# Design review: a minibinder for dephospho-CoA kinase

The target is bacterial dephospho-CoA kinase, which catalyzes the last step of coenzyme A synthesis. Its site spans several helices and loops, mixing hydrophobic and charged side chains.

Target sequence: MLTIGLTGGIGSGKSSVAEMFKDEGAYVIDFDYLARVVVEPDSPAWKDIVDYFGQEILSSDKTLNRSKLAEIVFSDAQSRMVLEGFTHPRIFEKSDTLLKDIKKKDPKAIIIVDIPLLFELSLKQKFDKVILVYISRDLQIERAIQRGVLTKEEIEKRLNAQINIEKKKLLSDYIINNEGSLRNTRDQVRKVTHELKKLVSIQPPRPKELPDGQRSGKINID

Starting binder, 66 residues in three helices: MSKEQIREIGESLIDELSDDSDIREKLYKGLRSKYERLASESDSDSSEEILFRLYLFLSFLYIIFR

Co-folded model of the target and the binder:
Amino acid sequence: MLTIGLTGGIGSGKSSVAEMFKDEGAYVIDFDYLARVVVEPDSPAWKDIVDYFGQEILSSDKTLNRSKLAEIVFSDAQSRMVLEGFTHPRIFEKSDTLLKDIKKKDPKAIIIVDIPLLFELSLKQKFDKVILVYISRDLQIERAIQRGVLTKEEIEKRLNAQINIEKKKLLSDYIINNEGSLRNTRDQVRKVTHELKKLVSIQPPRPKELPDGQRSGKINID
Amino acid sequence: MSKEQIREIGESLIDELSDDSDIREKLYKGLRSKYERLASESDSDSSEEILFRLYLFLSFLYIIFR
Repeated sequence: MLTIGLTGGIGSGKSSVAEMFKDEGAYVIDFDYLARVVVEPDSPAWKDIVDYFGQEILSSDKTLNRSKLAEIVFSDAQSRMVLEGFTHPRIFEKSDTLLKDIKKKDPKAIIIVDIPLLFELSLKQKFDKVILVYISRDLQIERAIQRGVLTKEEIEKRLNAQINIEKKKLLSDYIINNEGSLRNTRDQVRKVTHELKKLVSIQPPRPKELPDGQRSGKINID
Repeated sequence: MSKEQIREIGESLIDELSDDSDIREKLYKGLRSKYERLASESDSDSSEEILFRLYLFLSFLYIIFR
């Protein structure tokens, strides 16, 4: 089993590339999904949340009332800390369980972990390989402007605060260039997937399970 | 890494999470509040530790607000 970090900057199309890897038979881990699952009704984190905040934070279907919980965590820092303490360890536990289940079913699995800001979070060393979804800085700006959500000035501020995309390219093991056609991007995904399948067949299995939350709530990937 | 750089990285995460302007505004408020608390209370934490805790906070907060 190989764990692969997938990252990309503003306007890169990282989500589209992740879907292409999934189409090639890779498993994609999404932390948005994990965070949602760990607070489903009757889960351990859900029980802790209900015990602490009271049943008034529930909707009629026993799901968390997002509006009420949002109001509490927006206005009260202690409530935010408590909620994080219930949820973050369980996100890590769920990710570890998911990886163990995949390893049982498919010992040669390729796991894509979709990580925004992978290099800024210093997470490169947590993965067997890192894939960058690359577009040039100029194209990042152009595509982000076309989305119409941010001004050019706002886009440039975000890019200037991040590690330079050309430096990320040098630090990555594989590049998916998403400047061209969708077909060209998909052909690169197929080539990289082929290379990764060769690596998982040659490399001795190593325990690349995500550690639990023993590191003060740090992400449980590795 | 500077405090302003950490804040801009957090805003970049918010921009990836949602295109809804109302949700984004709530997340920017949450970012500011969380960052100010982390910066005032955590003398020994590395920039990476602060960014990671911020990432988990924003991802969970986005799930709450959407």

All structures here are computer models, and all binding outcomes are predictions drawn from them, not measurements.

## 1. I63V

I63V leaves predicted binding about the same. In the binder's third helix, valine rests against target Ala35 and Arg36 just as isoleucine does, so the extra carbon seems dispensable. The starting design remains the template.

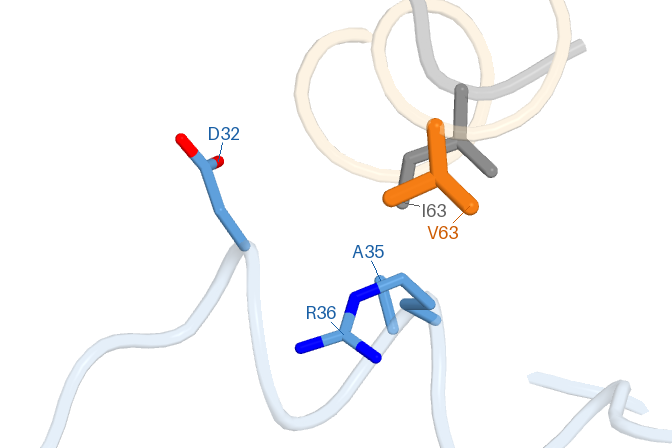
I63V beside target Asp32, Ala35 and Arg36, with the old side chain gray, the new orange and the target blue. Only one of the repeated predictions is pictured each time, with dashes for its possible hydrogen bonds; the discussion ignores those that don't recur across predictions.

## 2. E8Q, E11F, I64M

Together, E8Q, E11F and I64M are predicted to boost binding. The first-helix swaps surrender salt bridges to target Arg158, though Gln8 still touches target Lys157 and Ala161, and Phe11 lies against the arginine. In the third helix, Met64 keeps isoleucine's contacts with target Arg66 and Leu69. Packing may compensate for the lost charge pairs, but no single swap can be credited. All three enter the template.

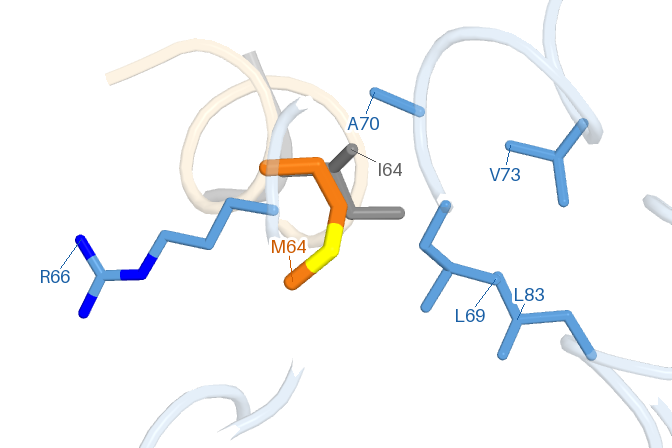
I64M with target Arg66, Leu69, Ala70, Val73 and Leu83.

## 3. F57M

The calculation disfavors F57M. In the third helix, phenylalanine spans target Arg80 and Glu84, whereas methionine reaches only Arg80. Binder Lys34 also loses its salt bridge to Glu84, while binder Glu41 gains one to Arg80. Weaker engagement of Glu84 may contribute, and the template keeps phenylalanine.

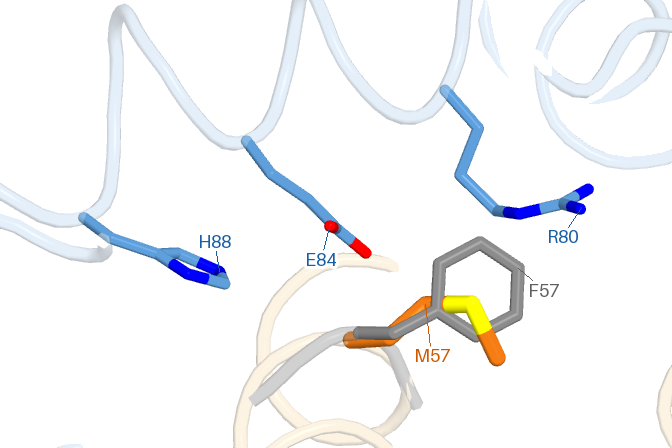
F57M with target Arg80, Glu84 and His88.

## 4. K34A

K34A makes little difference to the prediction. The second-helix lysine pairs with target Glu84, while alanine only grazes target Arg80. That salt bridge therefore looks expendable on its own. The template is unchanged.

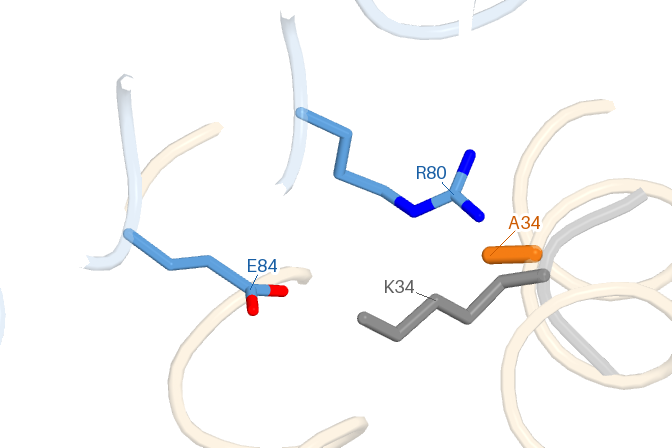
K34A near target Arg80 and Glu84.

## 5. E49Q, L58A, I63V

The calculation is indifferent to E49Q, L58A and I63V combined, all in the third helix. Binder positions 49 and 58 make no lasting target contact before or after. Val63 preserves contacts with target Asp32, Ala35 and Arg36 and adds a backbone hydrogen bond to target Arg66, without evident benefit. None is carried forward.

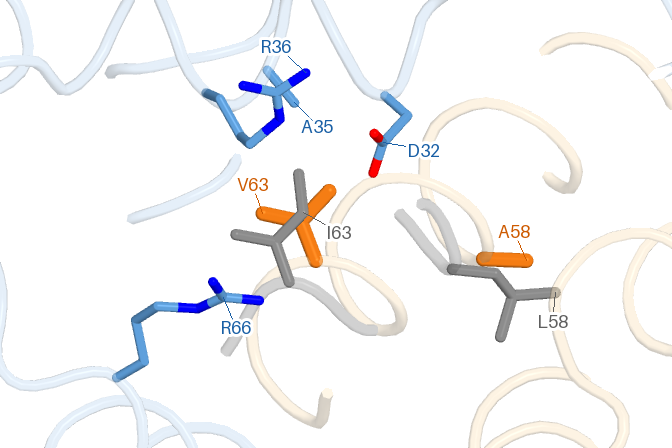
I63V and L58A, shown with target Asp32, Ala35, Arg36 and Arg66.

## 6. G30L, I63V, R66W

G30L, I63V and R66W are strongly favored by the calculation. In the second helix, Leu30 covers target Phe74 and Arg80, where glycine only brushes Phe74. Val63 adds target Phe31 to its neighbors. The binder's terminal arginine pairs with target Asp32 but sits near the like charges of target Arg36 and Arg66; tryptophan gives up both the attraction and the repulsion and settles against Phe74.

Burying Phe74 and relieving repulsion are plausible causes, although neither G30L nor R66W is tested alone. This variant becomes the template.

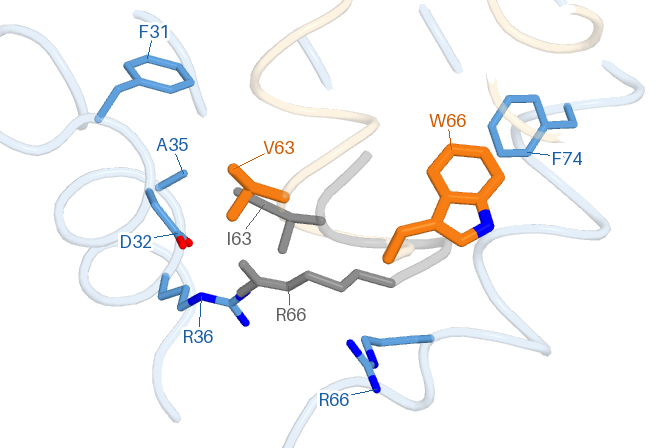
I63V and R66W with target Phe31, Asp32, Ala35, Arg36, Arg66 and Phe74.

## 7. S12Y, L13V, F65G

S12Y, L13V and F65G are predicted to diminish binding sharply. In the first helix, Tyr12 trades serine's hydrogen bond to target Gln162 for contacts with target Ile10, Leu117, Arg158 and Gln162. Val13 keeps target Leu117 but loses Pro116 and Leu121. In the third helix, Gly65 all but vacates phenylalanine's place among target Arg66, Leu69, Ala70, Val73 and Phe74. Lost hydrophobic packing and the missing hydrogen bond could each matter. The template stands.

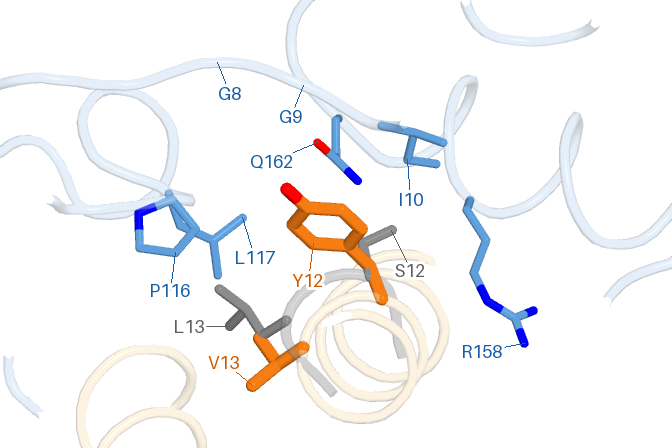
S12Y and L13V with target Gly8, Gly9, Ile10, Pro116, Leu117, Arg158 and Gln162.

## 8. R24Q

R24Q is disfavored by the calculation. The second-helix arginine lies against target Val149, which the shorter glutamine scarcely reaches. Length, positive charge or both may count here, and the template retains arginine.

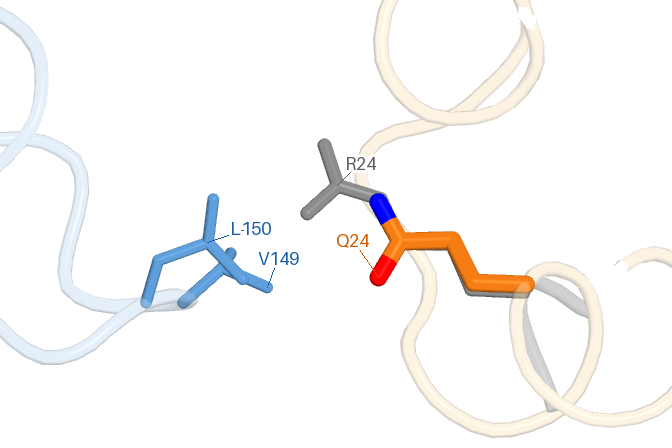
R24Q beside target Val149 and Leu150.

## 9. F65M

Predicted binding holds roughly steady with F65M. Of phenylalanine's target partners, methionine keeps only Ala70, while binder Trp66 gains a backbone hydrogen bond to target Arg66. The ring appears replaceable, at least by another sizable hydrophobic group. The swap is not adopted.

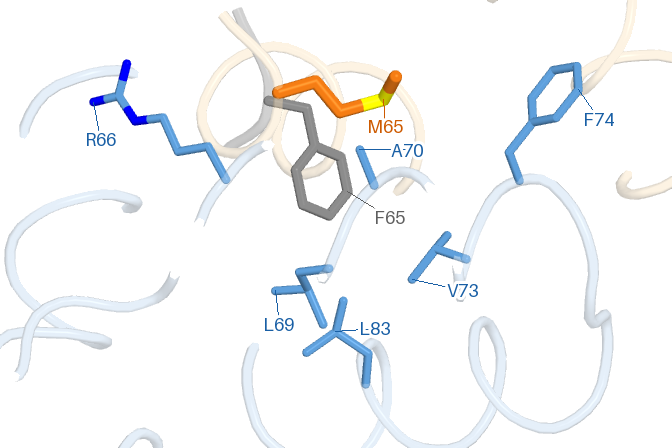
F65M among target Arg66, Leu69, Ala70, Val73, Phe74 and Leu83.

## 10. R24E

The calculation heavily disfavors R24E. Arginine touches target Val149, but with glutamate the binder cannot be placed reliably, so its contacts are unknown. Charge reversal fares worse than neutralization, suggesting an electrostatic role that the Val149 contact does not explain. The template stays.

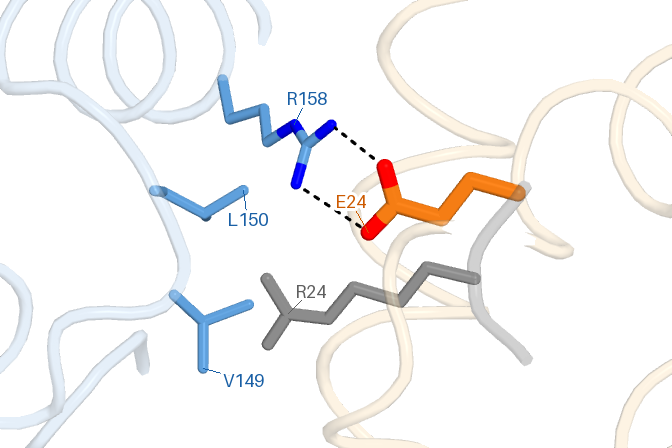
R24E with target Val149, Leu150 and Arg158.

## 11. S42H

S42H is predicted to boost binding. Neither serine nor histidine at this binder loop position makes a persistent target contact, so the contacts offer no explanation. His42 joins the template.

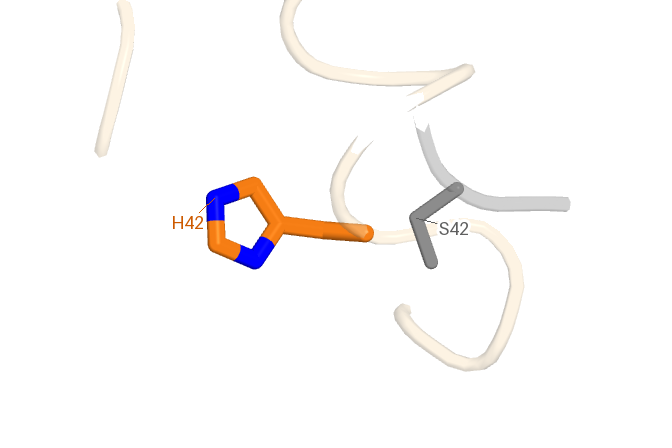
S42H, with no target residue close enough to draw.

## 12. F57Q

The calculation favors F57Q. Glutamine leaves target Arg80, keeps Glu84 and adds His88, while binder Leu61 picks up Arg80. An amide may suit these polar neighbors better than a ring. Methionine, tried on an earlier template, is nonpolar and loses Glu84, which fits that reading. Gln57 is carried forward.

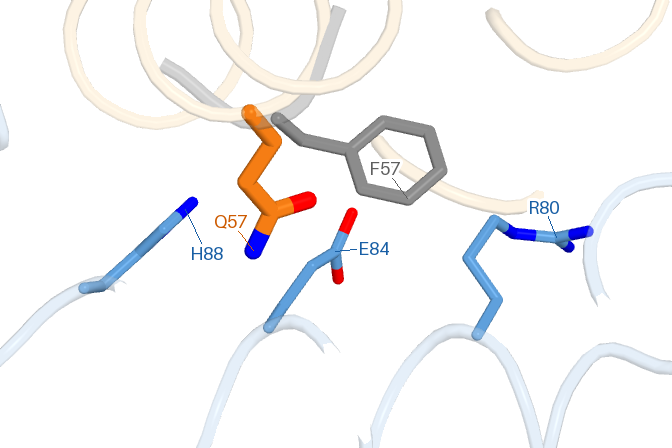
F57Q with target Arg80, Glu84 and His88.

## 13. F60L

F60L is predicted to diminish binding. This third-helix phenylalanine nestles against target Leu83, Glu84, Thr87, His88 and Ile91, while leucine merely skims the last two. It is probably too small to fill the space, and Phe60 remains in the template.

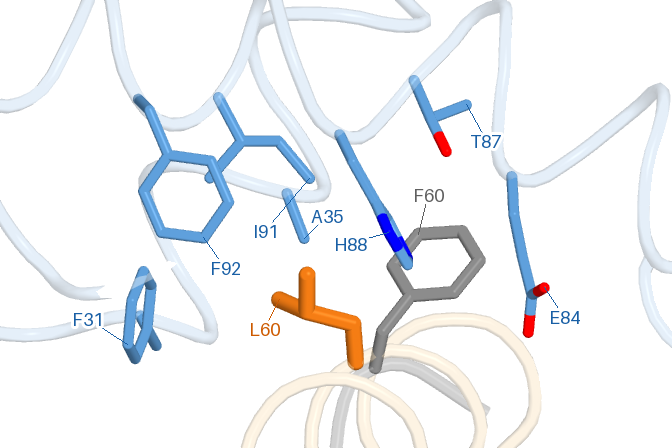
F60L with target Phe31, Ala35, Glu84, Thr87, His88, Ile91 and Phe92.

## 14. R37A, F52Y, M64F

R37A, F52Y and M64F yield no clear change in the calculation. In the second helix, Ala37 loses arginine's contact with target Met81. In the third, Tyr52 keeps target Leu121 and Leu123 but drops Arg215 and Ile219. Phe64 adds side-chain packing with target Arg66, Leu69 and Leu83 to methionine's contacts with target Val39 and Leu64. Gains and losses may cancel, and the template is unchanged.

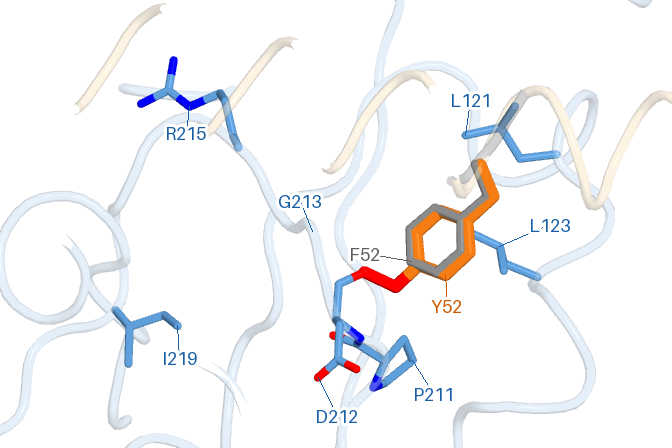
F52Y with target Leu121, Leu123, Pro211, Asp212, Gly213, Arg215 and Ile219.

## 15. E48A

E48A is disfavored by the calculation. The third-helix glutamate runs along target Glu120, Leu121 and Ser122, whereas alanine touches only Leu121. With no salt bridge involved, lost reach is a plausible cause. The template keeps Glu48.

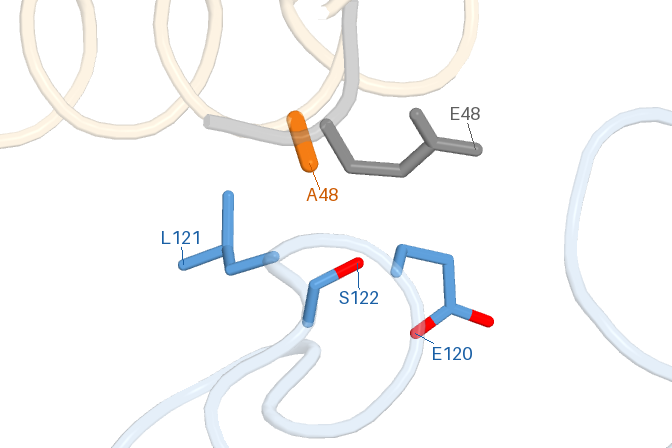
E48A beside target Glu120, Leu121 and Ser122.

## The resulting design

Variant 12 is the best overall, carrying E8Q, E11F, G30L, S42H, F57Q, I63V, I64M and R66W. The calculation strongly favors it over the start and models its interface confidently.

Final sequence: MSKEQIRQIGFSLIDELSDDSDIREKLYKLLRSKYERLASEHDSDSSEEILFRLYLQLSFLYVMFW

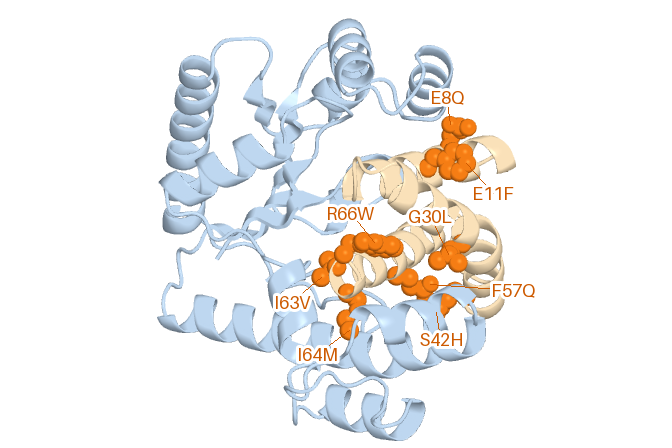
The final complex, with the target pale blue, the binder pale orange and changed side chains as orange spheres.

## What this target wants

Single swaps give the clearest guidance. The predictions favor a large aromatic at binder position 60 against target Thr87, His88 and Ile91, and glutamine at 57 beside target Glu84 and His88. They also favor arginine at 24 by target Val149, glutamate over alanine at 48 and, without a contact to explain it, histidine at 42.

Grouped swaps suggest hydrophobic residues at binder positions 30 and 66 around target Phe74, and tolerance of neutral residues at 8 and 11 near target Arg158. The final model also pairs binder Asp15, Glu16 and Asp19 with target Arg158, Lys14 and Arg147, respectively, though these are untested. Binder positions 34, 63 and 65 tolerate the individual swaps tried.

The predictions argue against shrinking binder positions 48 or 60, placing methionine at 57, altering Ser12, Leu13 and Phe65 together as in variant 7, and replacing Arg24 with glutamine or, especially, glutamate.